# Nanobody mutations against a phage head-tail joining protein

The target was a phage head-tail joining protein from Pseudonocardiaceae, or possibly one domain of it, and the binder was a 117-residue nanobody.

Target sequence: MIPLKIPAVLLPHTITLRPFIGTGPYGDVHGDPVVIRRAFVEDRRRLVRSTTGEEVVSETTVRTRPREHIPVGSLVTVWAETPHERTARVIIAALFDHPSSWTHVEVALA

Starting nanobody: EVQLVESGGGLVQPGGSLRLSCVGSGRISSLSYVGWYRQAPGQEPEFLARIIRSGTIFYADSVKGRFTISRDLAKSTVYLQMDYLKPEDTAVYYCNAQDHYTAKEAWGQGTQVTVSS

Structure prediction before any mutation:
Amino acid sequence: MIPLKIPAVLLPHTITLRPFIGTGPYGDVHGDPVVIRRAFVEDRRRLVRSTTGEEVVSETTVRTRPREHIPVGSLVTVWAETPHERTARVIIAALFDHPSSWTHVEVALA
Amino acid sequence: EVQLVESGGGLVQPGGSLRLSCVGSGRISSLSYVGWYRQAPGQEPEFLARIIRSGTIFYADSVKGRFTISRDLAKSTVYLQMDYLKPEDTAVYYCNAQDHYTAKEAWGQGTQVTVSS
């Protein structure tokens, strides 16, 4: 258990996660939608290295509580009910556990 | 893979009206969003209107009140009704959508709208 959790006030956004389960004969398979009501969504372009080693452009970064499990390949809907609503695939996910900042999971979306 | 085909462009006099159509290869209910952009030569693409998955509609301020987006789920078609057209509305108009289940974006080929005396 991580004792320094990111405060809820810093996680004002809601996302919808469809977790990556695996690959089937018709492409990627995703589980039922999960609503995560404590997230921080930031649209910021950056270059990230995918799990296959490929450099890809990420358009959006999401931070969540460390207990959230967000597999690479998951689909995430951001900015729901705004003009910016879109669905994006998770390129990378990492746990950030640093003594001088809040522990969180950070996810780069395509 | 979503494929989009626009139609309905053409030449119209100022003050006139046109209705653009965008026919999709799949069901509109499978899209995260569908909408319209336009691009005049030498300009950046301009967002016009969008219907998101819930059915909520958004318009750019520049066309609000003159343009109306709508959809026909049974025909897999999205429309852009353009009224009170001005010469500055002259552009290539593009339909744009995203597949909700794959996150892939699609664009139509574009349809030319020319507003001129």
């Amino acid at each position: 258990m991580i004792p320094l959790k990111i405060p809820a006030v810093l996680l004002p956004h809601t996302i919808t996660l469809r977790p990556f389960i695996g690959t089937g004969p018709y492409g990627d398979v995703h589980g039922d939608p999960v609503v995560i009501r404590r997230a921080f969504v930031e649209d910021r372009r950056r270059l990230v290295r995918s799990t296959t080693g490929e450099e890809v452009v990420s358009e959006t970064t999401v931070r969540t509580r460390p207990r959230e499990h967000i597999p690479v390949g998951s689909l995430v809907t951001v900015w729901a009910e705004t003009p910016h609503e879109r669905t994006a695939r998770v390129i990378i996910a990492a746990l950030f556990d640093h003594p001088s900042s809040w522990t969180h999971v950070e996810v780069a979306l395509a | 893979e979503v494929q989009l085909v626009e139609s309905g462009g053409g030449l119209v006099q100022p003050g006139g009206s046109l209705r653009l159509s965008c026919v999709g290869s799949g069901r509109i209910s499978s899209l995260s969003y569908v909408g319209w952009y336009r691009q005049a030569p030498g300009q950046e693409p301009e967002f016009l209107a969008r219907i998101i998955r819930s059915g909520t509609i958004f318009y750019a301020d520049s066309v609000k009140g003159r343009f109306t987006i709508s959809r026909d789920l049974a025909k897999s078609t999205v429309y852009l009704q353009m009224d009170y057209l001005k010469p500055e509305d002259t552009a290539v108009y593009y339909c744009n959508a995203q597949d909700h289940y794959t996150a892939k974006e699609a664009w139509g080929q574009g349809t030319q709208v020319t507003v001129s005396s």

The site on the target comprised strand residues R18, L75, T77, R86, T87 and A88 and loop residues E81, T82, P83 and E85. Numbering is sequential along each chain and follows no antibody scheme.

All structures and binding effects are a prediction model's presumably reasonable estimates, and none was measured. Each round mutated the baseline, the best design up to that point.

## 1. Positions 100 and 102

The mutations were H to N at position 100 and T to V at position 102, both in CDR3. H100 had rested on target R18, bonded to it through its own backbone, and hydrogen-bonded to target T87. T102 had only grazed target L75.

Carrying both, the binder was predicted to bind far worse than the baseline. It could not be placed reliably on the target. Losing the histidine ring or the threonine hydroxyl might have been responsible, but the effects were not separated.

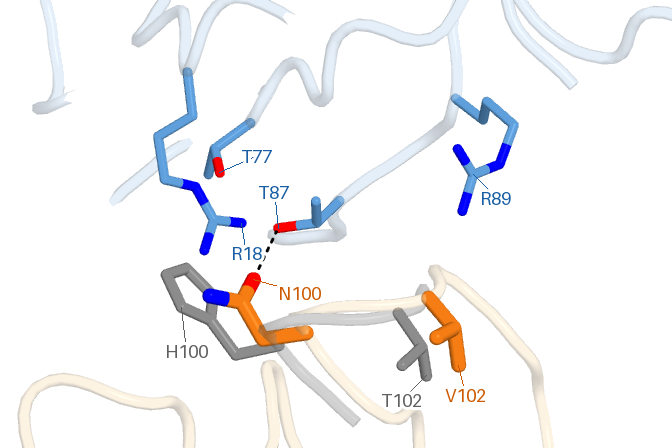
H to N at position 100 and T to V at position 102 near target R18, T77, T87 and R89, with old side chains gray, new ones orange and target residues blue. These views use one predicted model apiece and draw its polar contacts as dashes; some don't hold up in repeat predictions, and the text doesn't count them.

## 2. Positions 54 and 100

S to T at position 54, in CDR2, was combined with H to N at position 100. S54 had hydrogen-bonded to target E81, while H100 had engaged target R18 and T87.

The pair greatly weakened predicted binding, leaving the bound arrangement uncertain. Threonine keeps a hydroxyl but adds a methyl that might crowd it, although the mutation at 100 could equally have caused the loss.

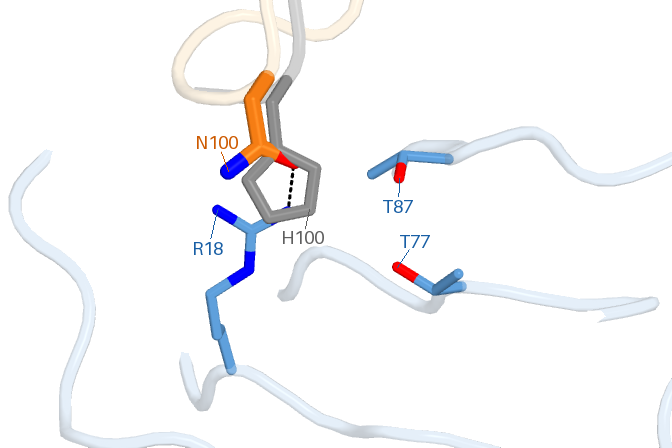
H to N at position 100, with target R18, T77 and T87.

## 3. Position 54

S to N at position 54 replaced the hydroxyl that had bonded to target E81.

The mutation was classed as strongly affinity-reducing in the prediction, and no dependable complex emerged. Asparagine can also donate a hydrogen bond, but its longer side chain may not have suited the spacing to the carboxylate.

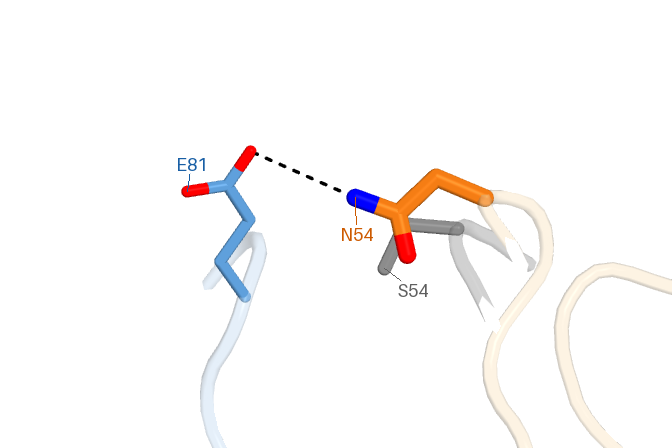
S to N at position 54, with target E81.

## 4. Position 58

F to T at position 58 altered a CDR2 residue that had lain against target T82 and P83.

The variant gave a large predicted affinity loss, with no well-defined position on the target. Aromatic rings stack favorably on proline, and the small, polar threonine probably could not replace that surface.

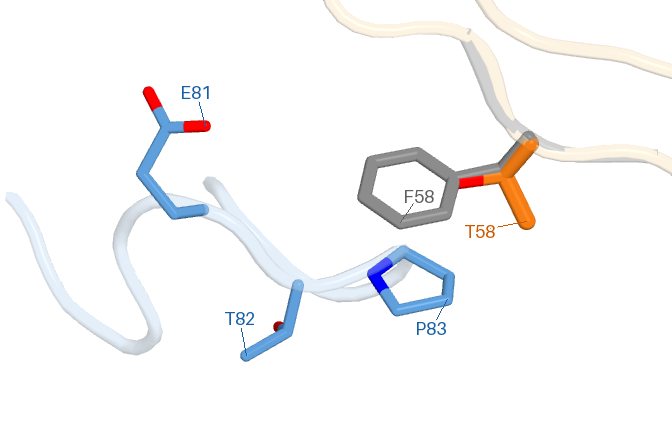
F to T at position 58, laid onto the earlier design's pose, with target E81, T82 and P83.

## 5. Position 98

Q to N at position 98 shortened a CDR3 side chain by one methylene. Q98 had leaned on target T87 and hydrogen-bonded to its backbone.

With this mutation, the binder was expected to bind better than the baseline. N98 kept the bond to the T87 backbone and now sat against target R86. The shorter amide may have let the loop settle more comfortably along the strand. The variant became the baseline.

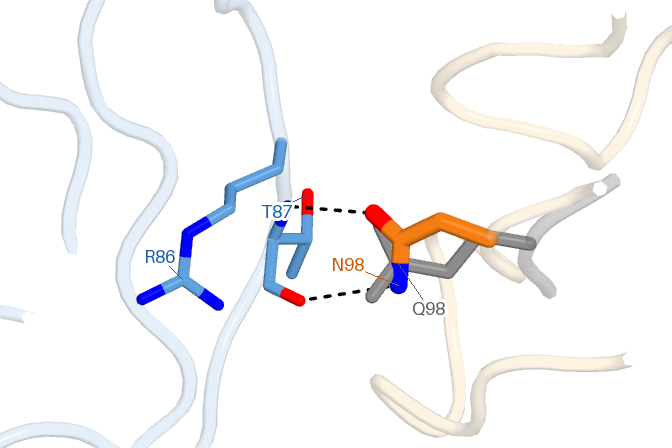
Q to N at position 98, with target R86 and T87.

## 6. Positions 58 and 99

F to Y at position 58 was paired with D to H at position 99. F58 had covered target T82 and P83, while D99 had only brushed target T87.

The pair had essentially no effect on predicted binding. Y58 preserved the packing and added a hydrogen bond to the backbone of target E81, and H99 remained peripheral. Keeping the ring probably sustained the interface, though opposing effects could have cancelled. Neither mutation was retained.

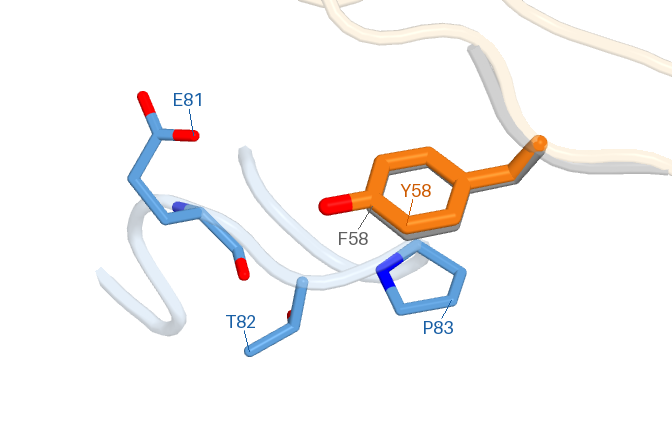
F to Y at position 58, with target E81, T82 and P83.

## 7. Position 99

D to P at position 99 changed a residue with only marginal contact to target T87.

The prediction marked this mutation as strongly affinity-reducing, and the binder's placement became unreliable. So faint a contact did not explain the loss. Proline restricts the backbone and lacks an amide hydrogen, so it may have distorted CDR3 between binder residues N98 and H100.

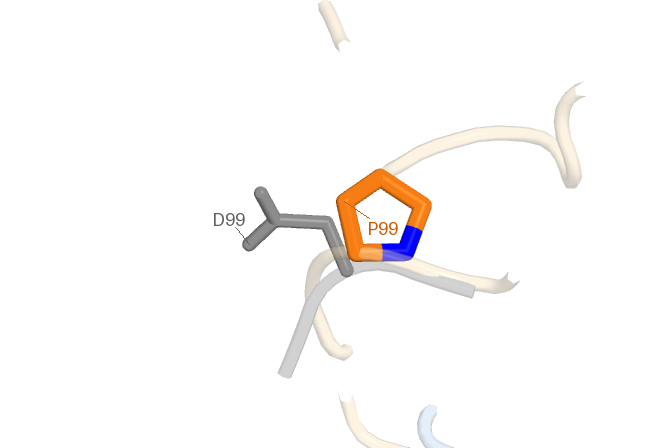
D to P at position 99, laid onto the earlier design's pose, with no target residue close enough to draw.

## 8. Position 54

S to G at position 54 removed the side chain that had hydrogen-bonded to target E81.

A large loss of predicted affinity followed. G54 made no lasting contact with the target. Together with the asparagine result, this suggested that E81 was best served by a short hydroxyl donor.

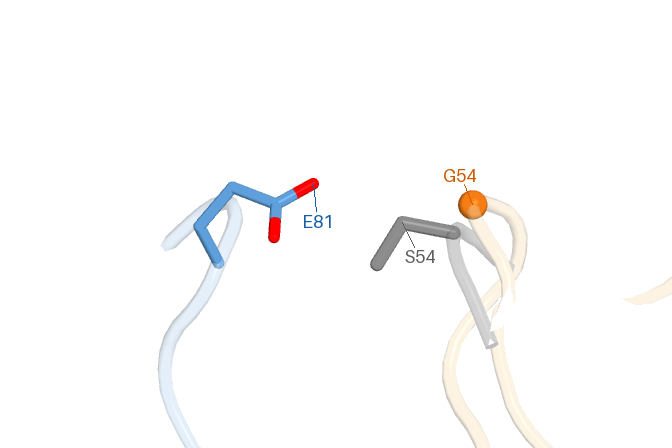
S to G at position 54, with target E81.

## 9. Position 32

S to Y at position 32 enlarged a CDR1 residue that, in the baseline, had touched target R86 and hydrogen-bonded to target T87.

Carrying tyrosine, the binder was modelled to bind worse than the baseline. Y32 held no consistent contact. Binder Y33 gained packing on target E85 and hydrogen bonds to E85 and T87, but binder T56 lost its bond to target E81, and binder Y101 left target R18. The bulky ring apparently did not fit the serine's place and shifted the interface.

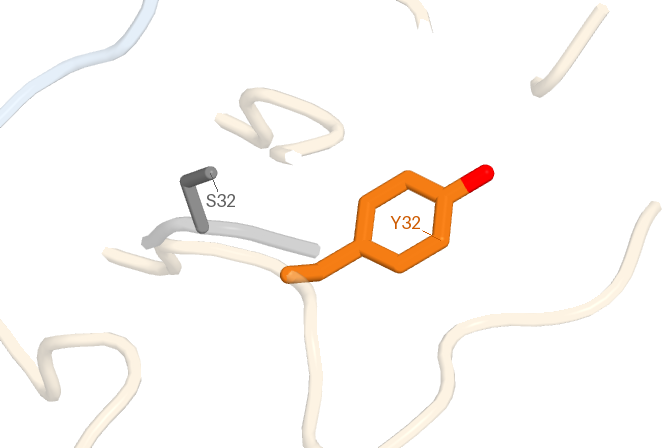
S to Y at position 32, with the old binder laid onto the new pose and no target residue close enough to draw.

## 10. Position 100

H to N at position 100 was tested alone. In this baseline, H100 had hydrogen-bonded to target T87 without its earlier contacts to target R18.

The mutation weakened predicted binding. N100 nevertheless kept the T87 bond and bonded to R18 through both backbone and side chain, so the contacts did not explain the result. The mutation may also have contributed to the larger losses in rounds 1 and 2.

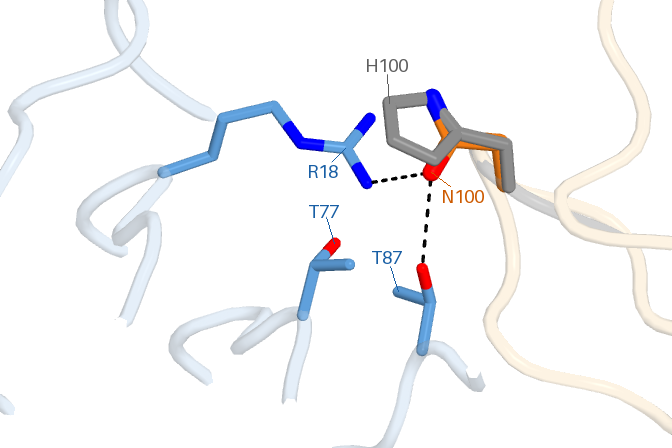
H to N at position 100, with target R18, T77 and T87.

## 11. Positions 56 and 98

T to N at position 56 accompanied N to F at position 98. T56 had hydrogen-bonded to target E81, and N98 had contacted target R86 and the T87 backbone.

The combination was computed to be strongly affinity-reducing, and no trustworthy binding mode was found. Phenylalanine is bulky and lacks an amide for bonding to the strand, which offered a plausible cause, but the mutation at 56 could not be excluded.

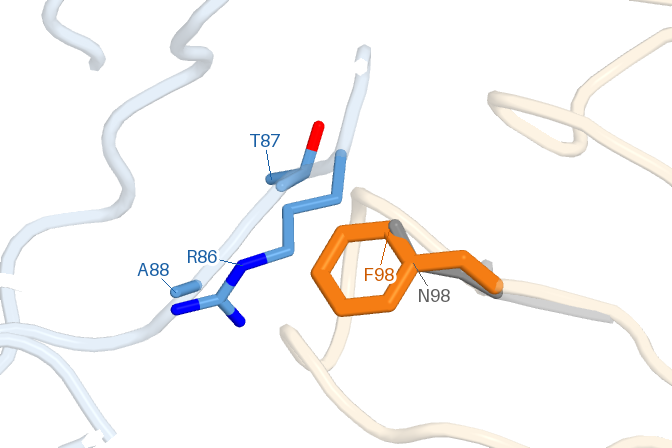
N to F at position 98, laid onto the earlier design's pose, with target R86, T87 and A88.

## 12. Positions 56 and 103

T to K at position 56 was combined with A to G at position 103, in CDR3. T56 had bonded to target E81, and A103 had sat against target T87 and A88.

The variant gave a predicted affinity gain. K56 only skimmed E81, and G103 lightly touched target L75, T87 and A88, while binder H100 regained its backbone bond to target R18. Lysine may have complemented the acidic loop, or glycine may have let CDR3 relax against the strands, but neither was isolated. Both mutations entered the baseline.

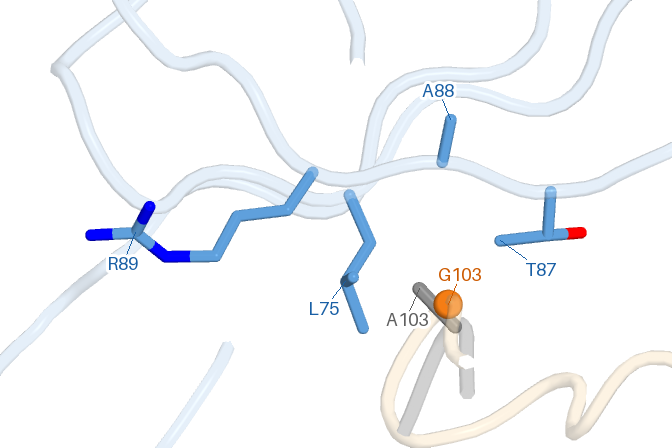
A to G at position 103, with target L75, T87, A88 and R89.

## 13. Position 50

R to I at position 50 replaced a CDR2 residue that had hydrogen-bonded to the backbone of target P83.

With isoleucine, the binder was expected to bind far worse than the baseline, and its orientation was unresolved. The shorter, nonpolar side chain cannot donate to a carbonyl. Removing a positive charge near the target's acidic loop may have added to the cost.

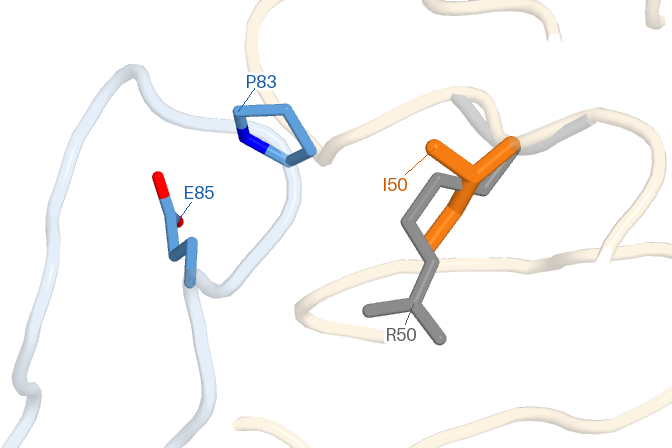
R to I at position 50, laid onto the earlier design's pose, with target P83 and E85.

## 14. Position 58

F to L at position 58 exchanged the ring on target T82 and P83 for an aliphatic side chain.

The mutation greatly weakened modelled binding. L58 retained only the P83 contact, although binder I52 gained packing on T82 and P83 and binder K56 bonded to the backbone of target E81. Alongside the threonine and tyrosine results, this suggested that a flat aromatic face mattered more than hydrophobicity alone.

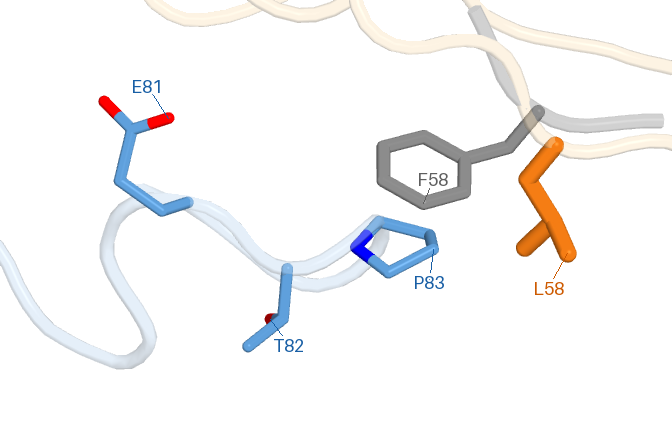
F to L at position 58, with target E81, T82 and P83.

## 15. Position 52

I to R at position 52 changed a CDR2 residue that had nestled against target E81 and E85.

The mutation was predicted to be strongly affinity-reducing, and the model could not settle on a complex. Despite its opposite charge to the glutamates, arginine may have been too long and polar for a space where isoleucine could meet their aliphatic portions.

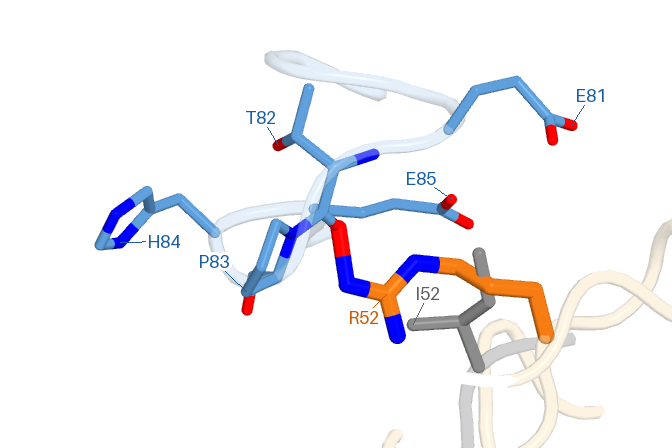
I to R at position 52, with target E81, T82, P83, H84 and E85.

## 16. Position 103

G to D at position 103 added an acidic side chain where glycine had lightly touched target L75, T87 and A88.

The variant showed a large predicted affinity loss and could not be docked with certainty. A carboxylate was probably crowded and poorly solvated against this largely nonpolar patch.

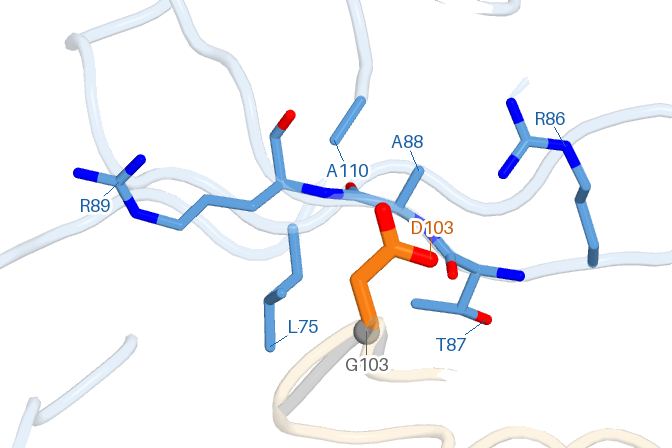
G to D at position 103, laid onto the earlier design's pose, with target L75, R86, T87, A88, R89 and A110.

## 17. Position 103

G to K at position 103 introduced a long, basic side chain at the same light contact with target L75, T87 and A88.

Carrying lysine, the binder was computed to bind far worse than the baseline, again without a clear bound position. Because both charges fared badly while alanine and glycine were accommodated, limited space or the burial of any charge seemed the likely cause.

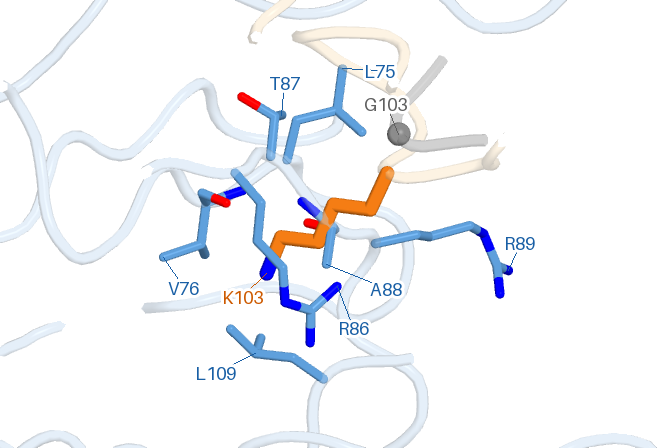
G to K at position 103, laid onto the earlier design's pose, with target L75, V76, R86, T87, A88, R89 and L109.

## Final design and target preferences

The best design came from round 12 and carried T to K at position 56, Q to N at position 98 and A to G at position 103. It was predicted to bind far better than the starting nanobody, with moderate confidence in the interface.

Final sequence: EVQLVESGGGLVQPGGSLRLSCVGSGRISSLSYVGWYRQAPGQEPEFLARIIRSGKIFYADSVKGRFTISRDLAKSTVYLQMDYLKPEDTAVYYCNANDHYTGKEAWGQGTQVTVSS

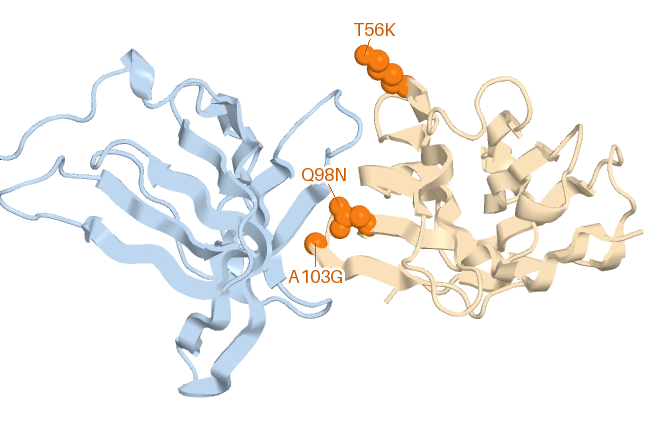
The final complex, with the target pale blue, the binder pale orange and side chains that differ from the start as orange spheres.

At the target's loop, the predictions favored a long donor at binder position 50 (R) for the P83 backbone, a compact hydrophobe at 52 (I) against E81 and E85, a short hydroxyl at 54 (S) for E81, and an aromatic ring at 58 (F, or probably Y) over T82 and P83. The hydrogen bond from binder T56 appeared dispensable, at least alongside G103.

Along the target's strands, they favored a small polar residue at binder position 32 (S) for T87, a short amide at 98 (N) for R86 and the T87 backbone, histidine at 100 for T87 and R18, and a minimal side chain at 103. Binder Y33 also lay against target R86 but was never varied.

The predictions disfavored bulk at binder position 32, proline at 99, large charged residues at 52 and 103, and loss of the donor at 50, the serine at 54 or the ring at 58. Additional hydrogen bonds did not by themselves raise predicted affinity, and the fit of each side chain appeared to matter more.